User: What chemical problem does this site pose? The target is the mannose-6-phosphate isomerase type II C-terminal domain-containing protein from Alphaproteobacteria.
Target: MNIAFAENAFVPDLKQGGKWQTFAWGICKPLTQQDRFKVHHLVLRPGKSLDRESHFHRAEHWIVVSGSARATICGQTHEIFENQSIDIPVGQVHCLENHGKVDLHLIEIQSGTYLGEDDAQQHEDGVAA
Starting binder, an 83-residue minibinder: SSSFIEEILARFSSNERAVVEIILSVFSQLRDIFSPRTVLRILRVVAEVIFRNSSSEEDRRFLRRAVERLMDRFEREARRRHS

Predicted structure:
């Protein structure tokens, strides 16, 4: 059997991602370790939501892989289904909710001048900027 | 093969190679979780987002061609798994 398929798809340092991290809402895995673009695989359990946040230095792009997402961006709610995506510009208050009955699998892409975890501004529900 | 990937990478600066490495890393970590069609769809969106936020149009065109060749290779290899 030819293993070149799997080996040919990998550069020697491709194990660039991190471990699964557990949160009250589900789990998240970094898929990259680059500073200019970060890609995460999020799994949000049914009935759970992420904190309402904004970022001064980064934009985000969310891709729904399976399940459905309710994305609220600057007070406007969007229902996003499998194979759909949405942009979250720098500075915009956003949150993600899973109102469905199955796990939401989402790919999150972060881009910007600074992608540190301390660039997250928390907002209270209903106090959107 | 690895020579195919090395040939593609040899044409790019270190910043451009980093984009291809992002694509490869995402592929390697998702290929065993999702179907080949789903993985390829994700990779195309990832590439597009990165290209929108990258340098000159000329650089984007060369990089886009390389990523397309890589995606074609992944698609052919995924089809072998179904036979």
């Amino acid at each position: 059997m030819n293993i070149a398929f799997a080996e040919n798809a990998f550069v020697p340092d491709l194990k660039q991602g991190g471990k699964w991290q557990t949160f009250a809402w589900g789990i998240c895995k970094p898929l990259t370790q680059q500073d200019r673009f970060k890609v995460h695989h999020l799994v949000l359990r049914p009935g759970k939501s992420l904190d309402r946040e904004s970022h001064f230095h980064r934009a985000e792009h969310w891709i729904v892989v399976s399940g459905s997402a309710r994305a609220t961006i600057c007070g406007q709610t969007h229902e996003i289904f499998e194979n759909q995506s949405i942009d979250i510009p720098v500075g915009q208050v956003h949150c993600l909710e899973n109102h469905g009955k199955v796990d939401l699998h989402l790919i999150e892409i972060q881009s910007g001048t600074y992608l540190g975890e301390d660039d997250a501004q928390q907002h209270e529900d209903g106090v959107a900027a | 093969s690895s020579s195919f990937i090395e040939e593609i990478l040899a044409r790019f600066s270190s910043n451009e190679r980093a984009v291809v490495e992002i694509i490869l890393s995402v592929f390697s970590q998702l290929r065993d979780i999702f179907s080949p069609r789903t993985v390829l769809r994700i990779l195309r969106v990832v590439a597009e987002v990165i290209f929108r936020n990258s340098s000159s149009e000329e650089d984007r065109r060369f990089l886009r061609r390389a990523v397309e060749r890589l995606m074609d290779r992944f698609e052919r290899e995924a089809r072998r798994r179904h036979s």

Model: A helical binder must cover strands that mix greasy side chains (L31, F37, I63, V65, I109) with polar ones (K29, H41, D87), burying the former without stranding the latter. Its second and third helices make most of the contact. All structures and binding effects here are computed, reflecting a model's assessment of the interface rather than measurements.

User: What do the binder changes V26F and T38L do?

Model: The pair ranks far worse. In helix 2, V26 originally rests against target L31 and V39, while T38 in helix 3 grazes V65. The variant cannot be placed reliably, so crowding by the larger side chains is only a guess.

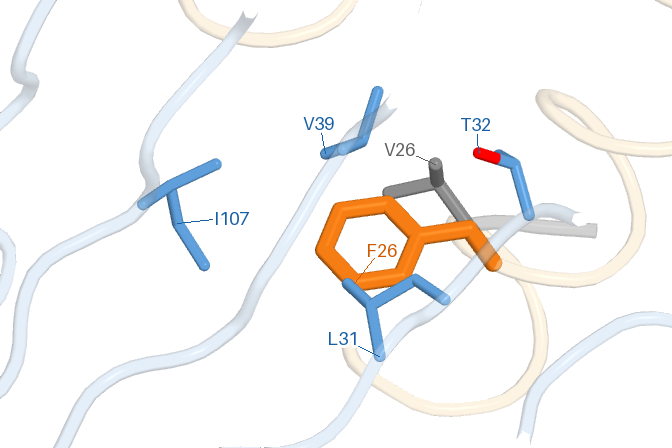
V26F laid onto the earlier pose near L31 and V39, with the old side chain gray, the new orange and target residues blue. The close-ups each come from a single predicted structure, whose polar contacts are dashed; the text counts only contacts that most of the models share.

User: What about E21Q, L24Q, F34Y and V45F?

Model: Predicted affinity hardly moves. In the binder's loop, Y34 hydrogen-bonds to target H41 and H105, which phenylalanine only touched. F45 extends beyond target I63 to H61, W62, S85 and I109. However, the pose shifts and Q21 and Q24 lose target L14, so gains and losses may cancel.

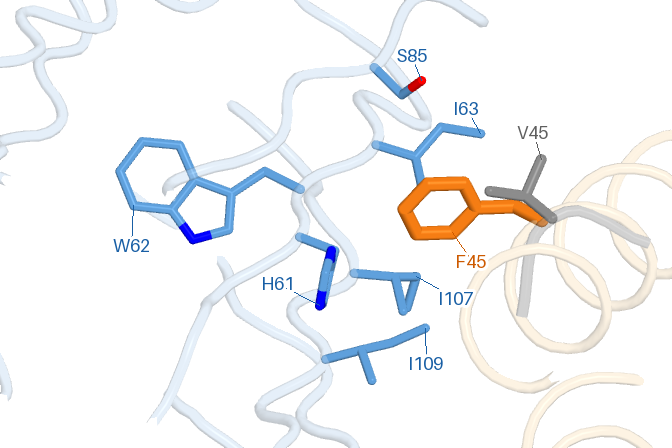
V45F with target H61, W62, I63, S85 and I109.

User: And S1D with F34N?

Model: They rank level with the baseline. N34 gives up the ring's contacts with target H41 and H105 and only brushes V65, while D1 reaches target F10 in a shifted pose. The aromatic ring appears dispensable in this combination.

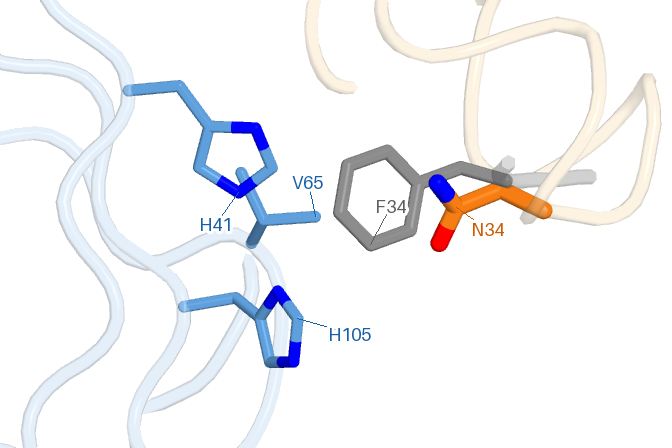
F34N with target H41, V65 and H105.

User: How do S2L and I5L fare?

Model: They are expected to make little difference. Both lie in helix 1. I5 only skims target F10 and V11, and neither leucine finds a lasting partner.

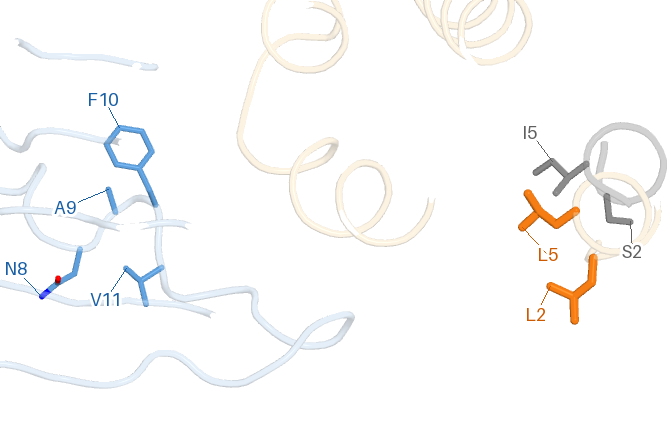
I5L and S2L near target F10 and V11.

User: Then V46I and E77L?

Model: The ranking stays about the same. Like valine, I46 leans on target I109. In helix 4, slight contact with target F5 gives way to a hydrogen bond between the backbones of L77 and target A6, which needs no particular side chain.

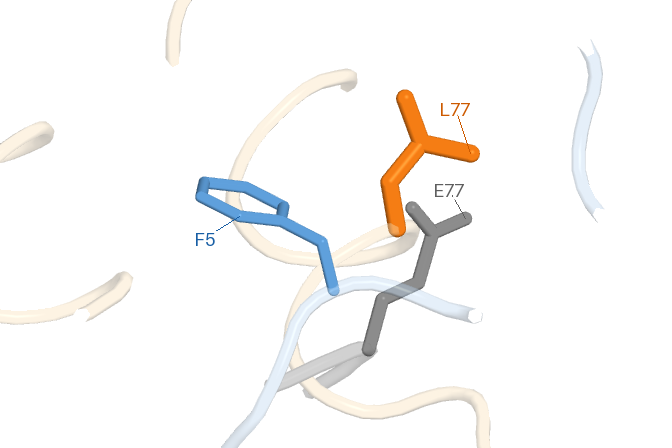
E77L beside target F5.

User: What if I5L accompanies E21V?

Model: Predicted affinity is essentially unchanged. L5 remains peripheral, while V21 meets target Q34 more fully than glutamate did. The binder shifts, though, losing V26's contacts and S25's hydrogen bond to the target backbone, perhaps offsetting that gain.

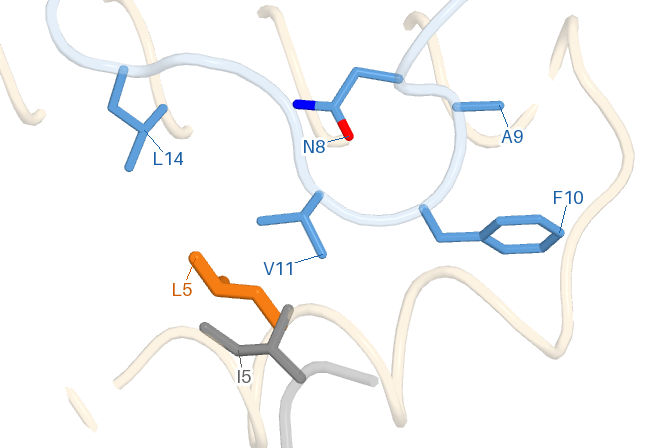
I5L near target F10, V11 and L14.

User: And S2L with I50K?

Model: This also ranks alongside the baseline. L2 stays unengaged. In a shifted pose, K50 lies against target F37 as isoleucine did, plausibly using the hydrocarbon stretch of its side chain.

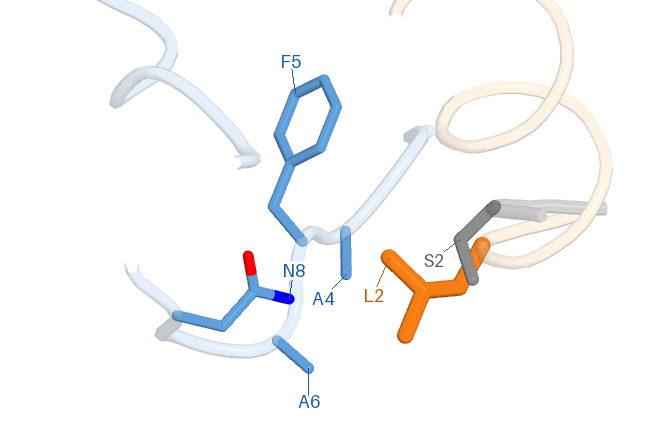
S2L near target A4, F5, A6 and N8.

User: What happens with S25L and V49I?

Model: Predicted affinity increases, making this the new baseline. In helix 2, serine's hydrogen bond to the backbone of target L31 is traded for leucine's contact with P12 and T32. In helix 3, I49 keeps target H61 and I109 and adds I63. Binder Q29 also gains a hydrogen bond to target K29. Fuller nonpolar burial is a plausible cause, but neither change can be credited alone.

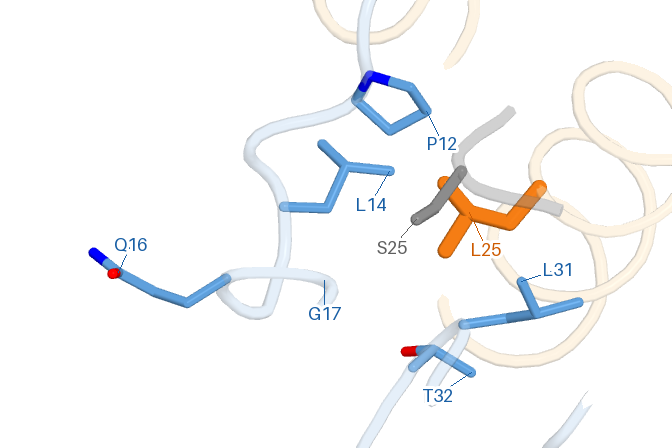
S25L with target P12, L31 and T32.

User: From there, what about E21Y, F34T, V45M and V46W?

Model: They are expected to hurt badly. In the baseline, E21 touches target L14, F34 covers V65, S66 and H105, V45 meets I63, and V46 skims I63, I107 and I109. No dependable placement emerges for the variant. Tryptophan may be too large at 46, but the other changes could be responsible.

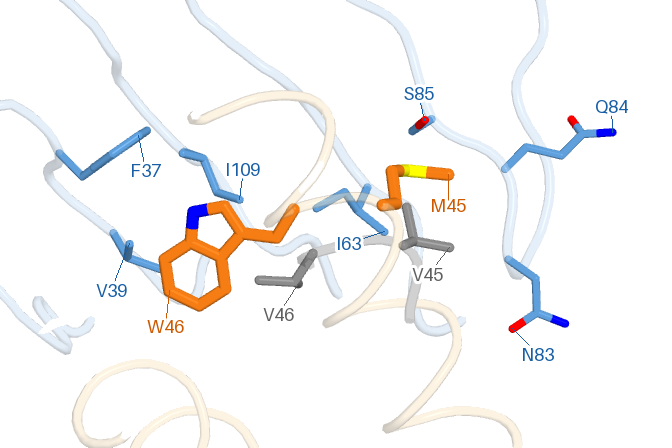
V45M and V46W laid onto the earlier pose near target I63 and I109.

User: How do A18P and N53L do?

Model: They rank worse. A18's backbone hydrogen bond to target Q34 disappears with P18, while L53 keeps asparagine's partners, target F37 and S111. The binder shifts and Q29 loses target K29, so a weaker hold by helix 2 may be involved.

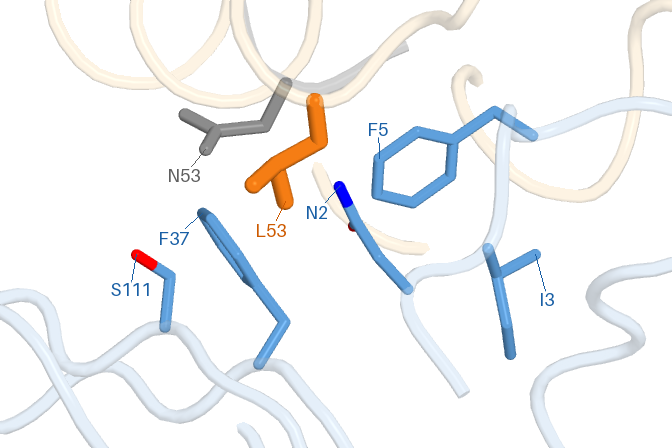
N53L near target F37 and S111, with the old binder laid onto the new pose.

User: And A18P with I50F?

Model: Predicted affinity decreases sharply. P18 again lacks the bond to target Q34. F50 adds target I109 to its F37 contact, but the pose moves and binder Q29 lets go of target H41. The added bulk may come at the expense of contacts elsewhere.

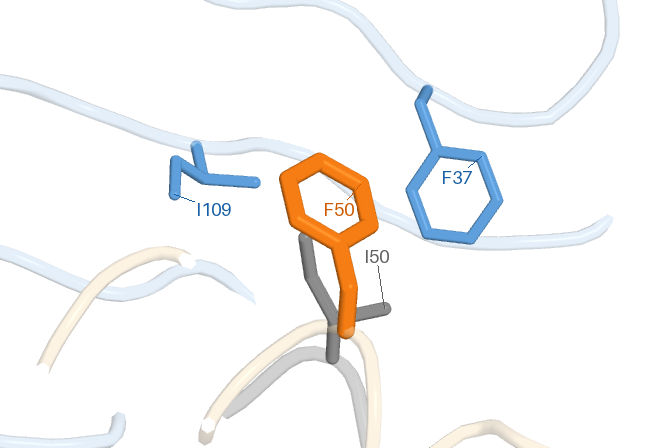
I50F with target F37 and I109.

User: What about V45R with I50F?

Model: The ranking is virtually unchanged. R45 retains target I63, reaches S85 and hydrogen-bonds to the backbone of N83. F50 touches target F37 and I109, while binder N53 and I49 lose those respective partners. Phenylalanine can evidently fit, possibly by taking over its neighbours' contacts.

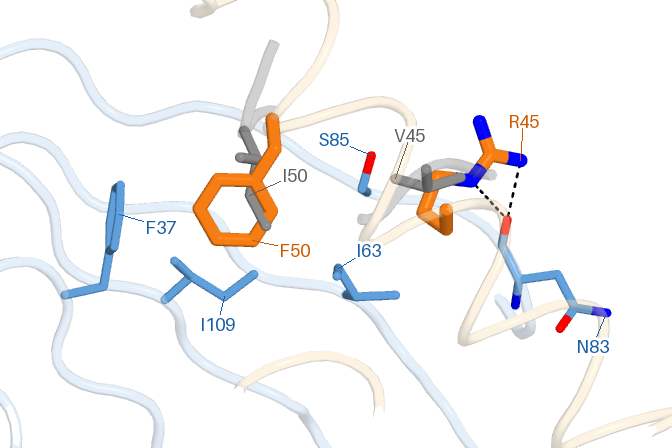
V45R and I50F with target F37, I63, N83, S85 and I109.

User: And L9I with I50F?

Model: That pair ranks far worse. Position 9, in helix 1, has no lasting target contact either way, and F50 meets only F37. The pose shifts and A18's bond to target Q34 is lost. These contacts don't explain why F50 fares so differently with different companions.

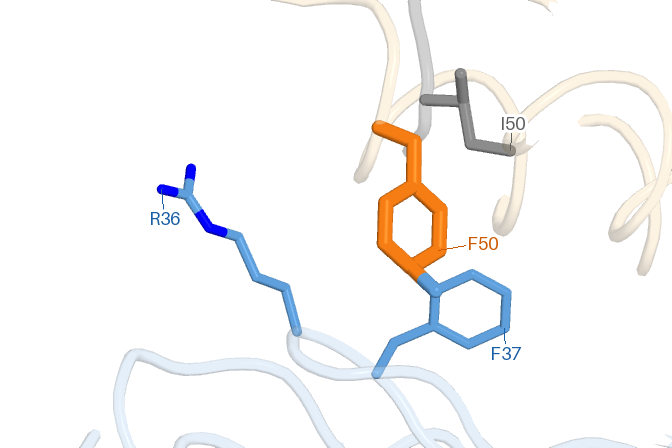
I50F near target R36 and F37, with the old binder laid onto the new pose.

User: What do I42T and N53L do?

Model: Little effect is expected. The smaller T42 loosens helix 3's contact with target I63, V65 and N83, though binder L30 now reaches V65. L53 keeps target F37 and exchanges S111 for H61, so leucine there is not always a liability.

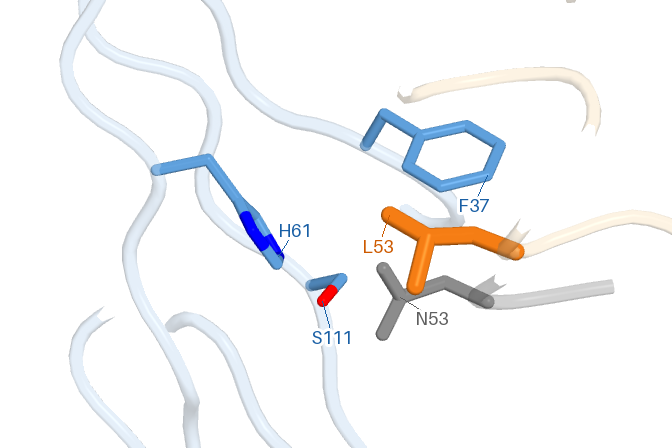
N53L with target F37, H61 and S111.

User: How about S3Y, E21K, D32M and I42F?

Model: Predicted affinity decreases greatly. F42 keeps target V65 but loses I63 and N83 as the pose shifts. K21 leaves target L14, M32 in the loop picks it up, and Y3 stays unengaged. Since threonine is tolerated at 42, excess bulk is a reasonable suspect, though unproven.

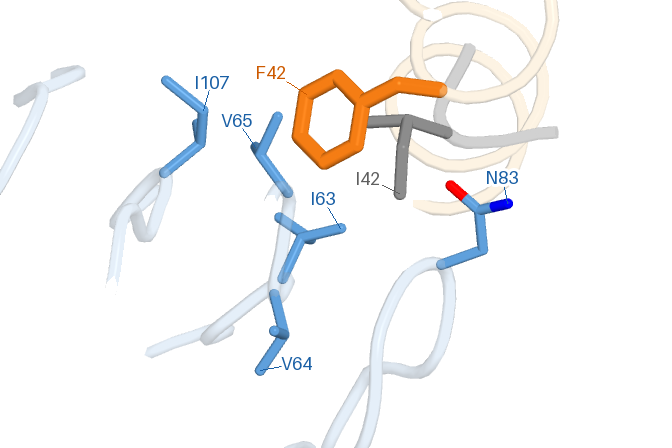
I42F with target I63, V65 and N83.

User: What comes of A18P with Q29D?

Model: This ranks better and becomes the baseline. Q29 hydrogen-bonded to target K29 and H41; D29 forms a salt bridge with K29 while keeping the H41 bond and L31 contact. In the shifted pose, P18 retains the backbone bond to target Q34. Charge pairing is the likely benefit, given proline's poorer showing in other pairs, but aspartate is never tested alone.

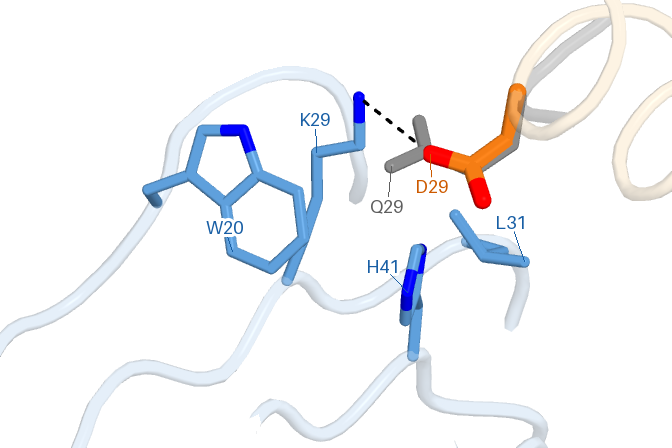
Q29D with target K29, L31 and H41.

User: And I5V, L9I, E21L and S28V?

Model: Together they are expected to help, and they are carried forward. L21 replaces glutamate's hydrogen bond to target Q34 with close packing, and V28 reaches target Q16, where serine had no regular partner. Positions 5 and 9 remain unengaged. As the pose shifts, I22 gains target T32 and V46 gains I63, while P18's bond to Q34 disappears. Broader coverage may outweigh the lost bonds, though individual contributions are unresolved.

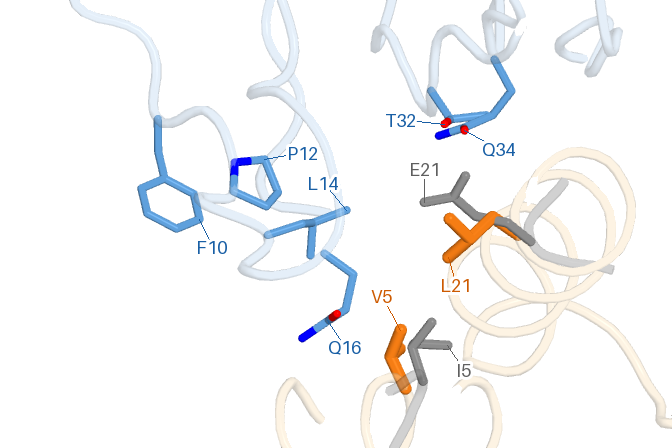
E21L and I5V with target F10, L14, T32 and Q34.

User: Which design is best overall, and what does this target want?

Model: The design just described ranks best, far better than the start, with a confidently predicted interface. It carries I5V, L9I, A18P, E21L, S25L, S28V, Q29D and V49I.
Final binder: SSSFVEEIIARFSSNERPVVLIILLVFVDLRDIFSPRTVLRILRVVAEIIFRNSSSEEDRRFLRRAVERLMDRFEREARRRHS

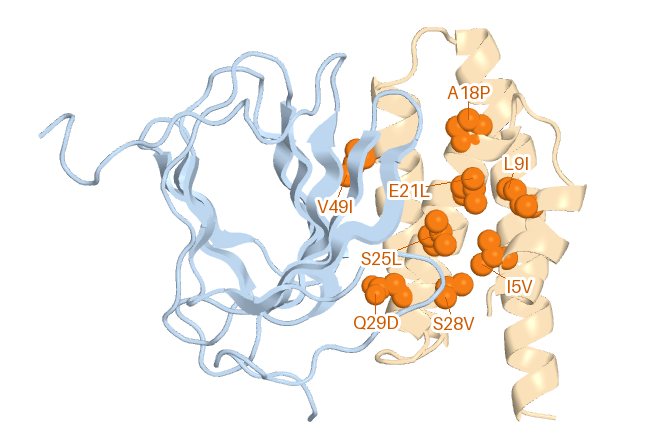
The final complex, with the target pale blue, the binder pale orange and changed side chains as orange spheres.

The predictions favor medium-sized aliphatic side chains along both contact helices. In helix 2, L21, I22, L25 and V28 cover target Q34, F37, T32 and Q16. In helix 3, I42, V45, V46, I49 and I50 cover the patch formed by target I63, V65, H61, I109 and F37. Complementary charges flank this packing: binder D29 pairs with target K29, and binder R52, never varied, with target D87.

Positions 34 and 45 accept varied chemistry, and helix 1 offers little direct contact. The predictions argue for caution with large aromatics at 26, 42, 46 and 50: each appears in a far worse design, although always alongside other changes, and F50 is tolerated once. They favor modest side chains there, with an acid facing the target's K29.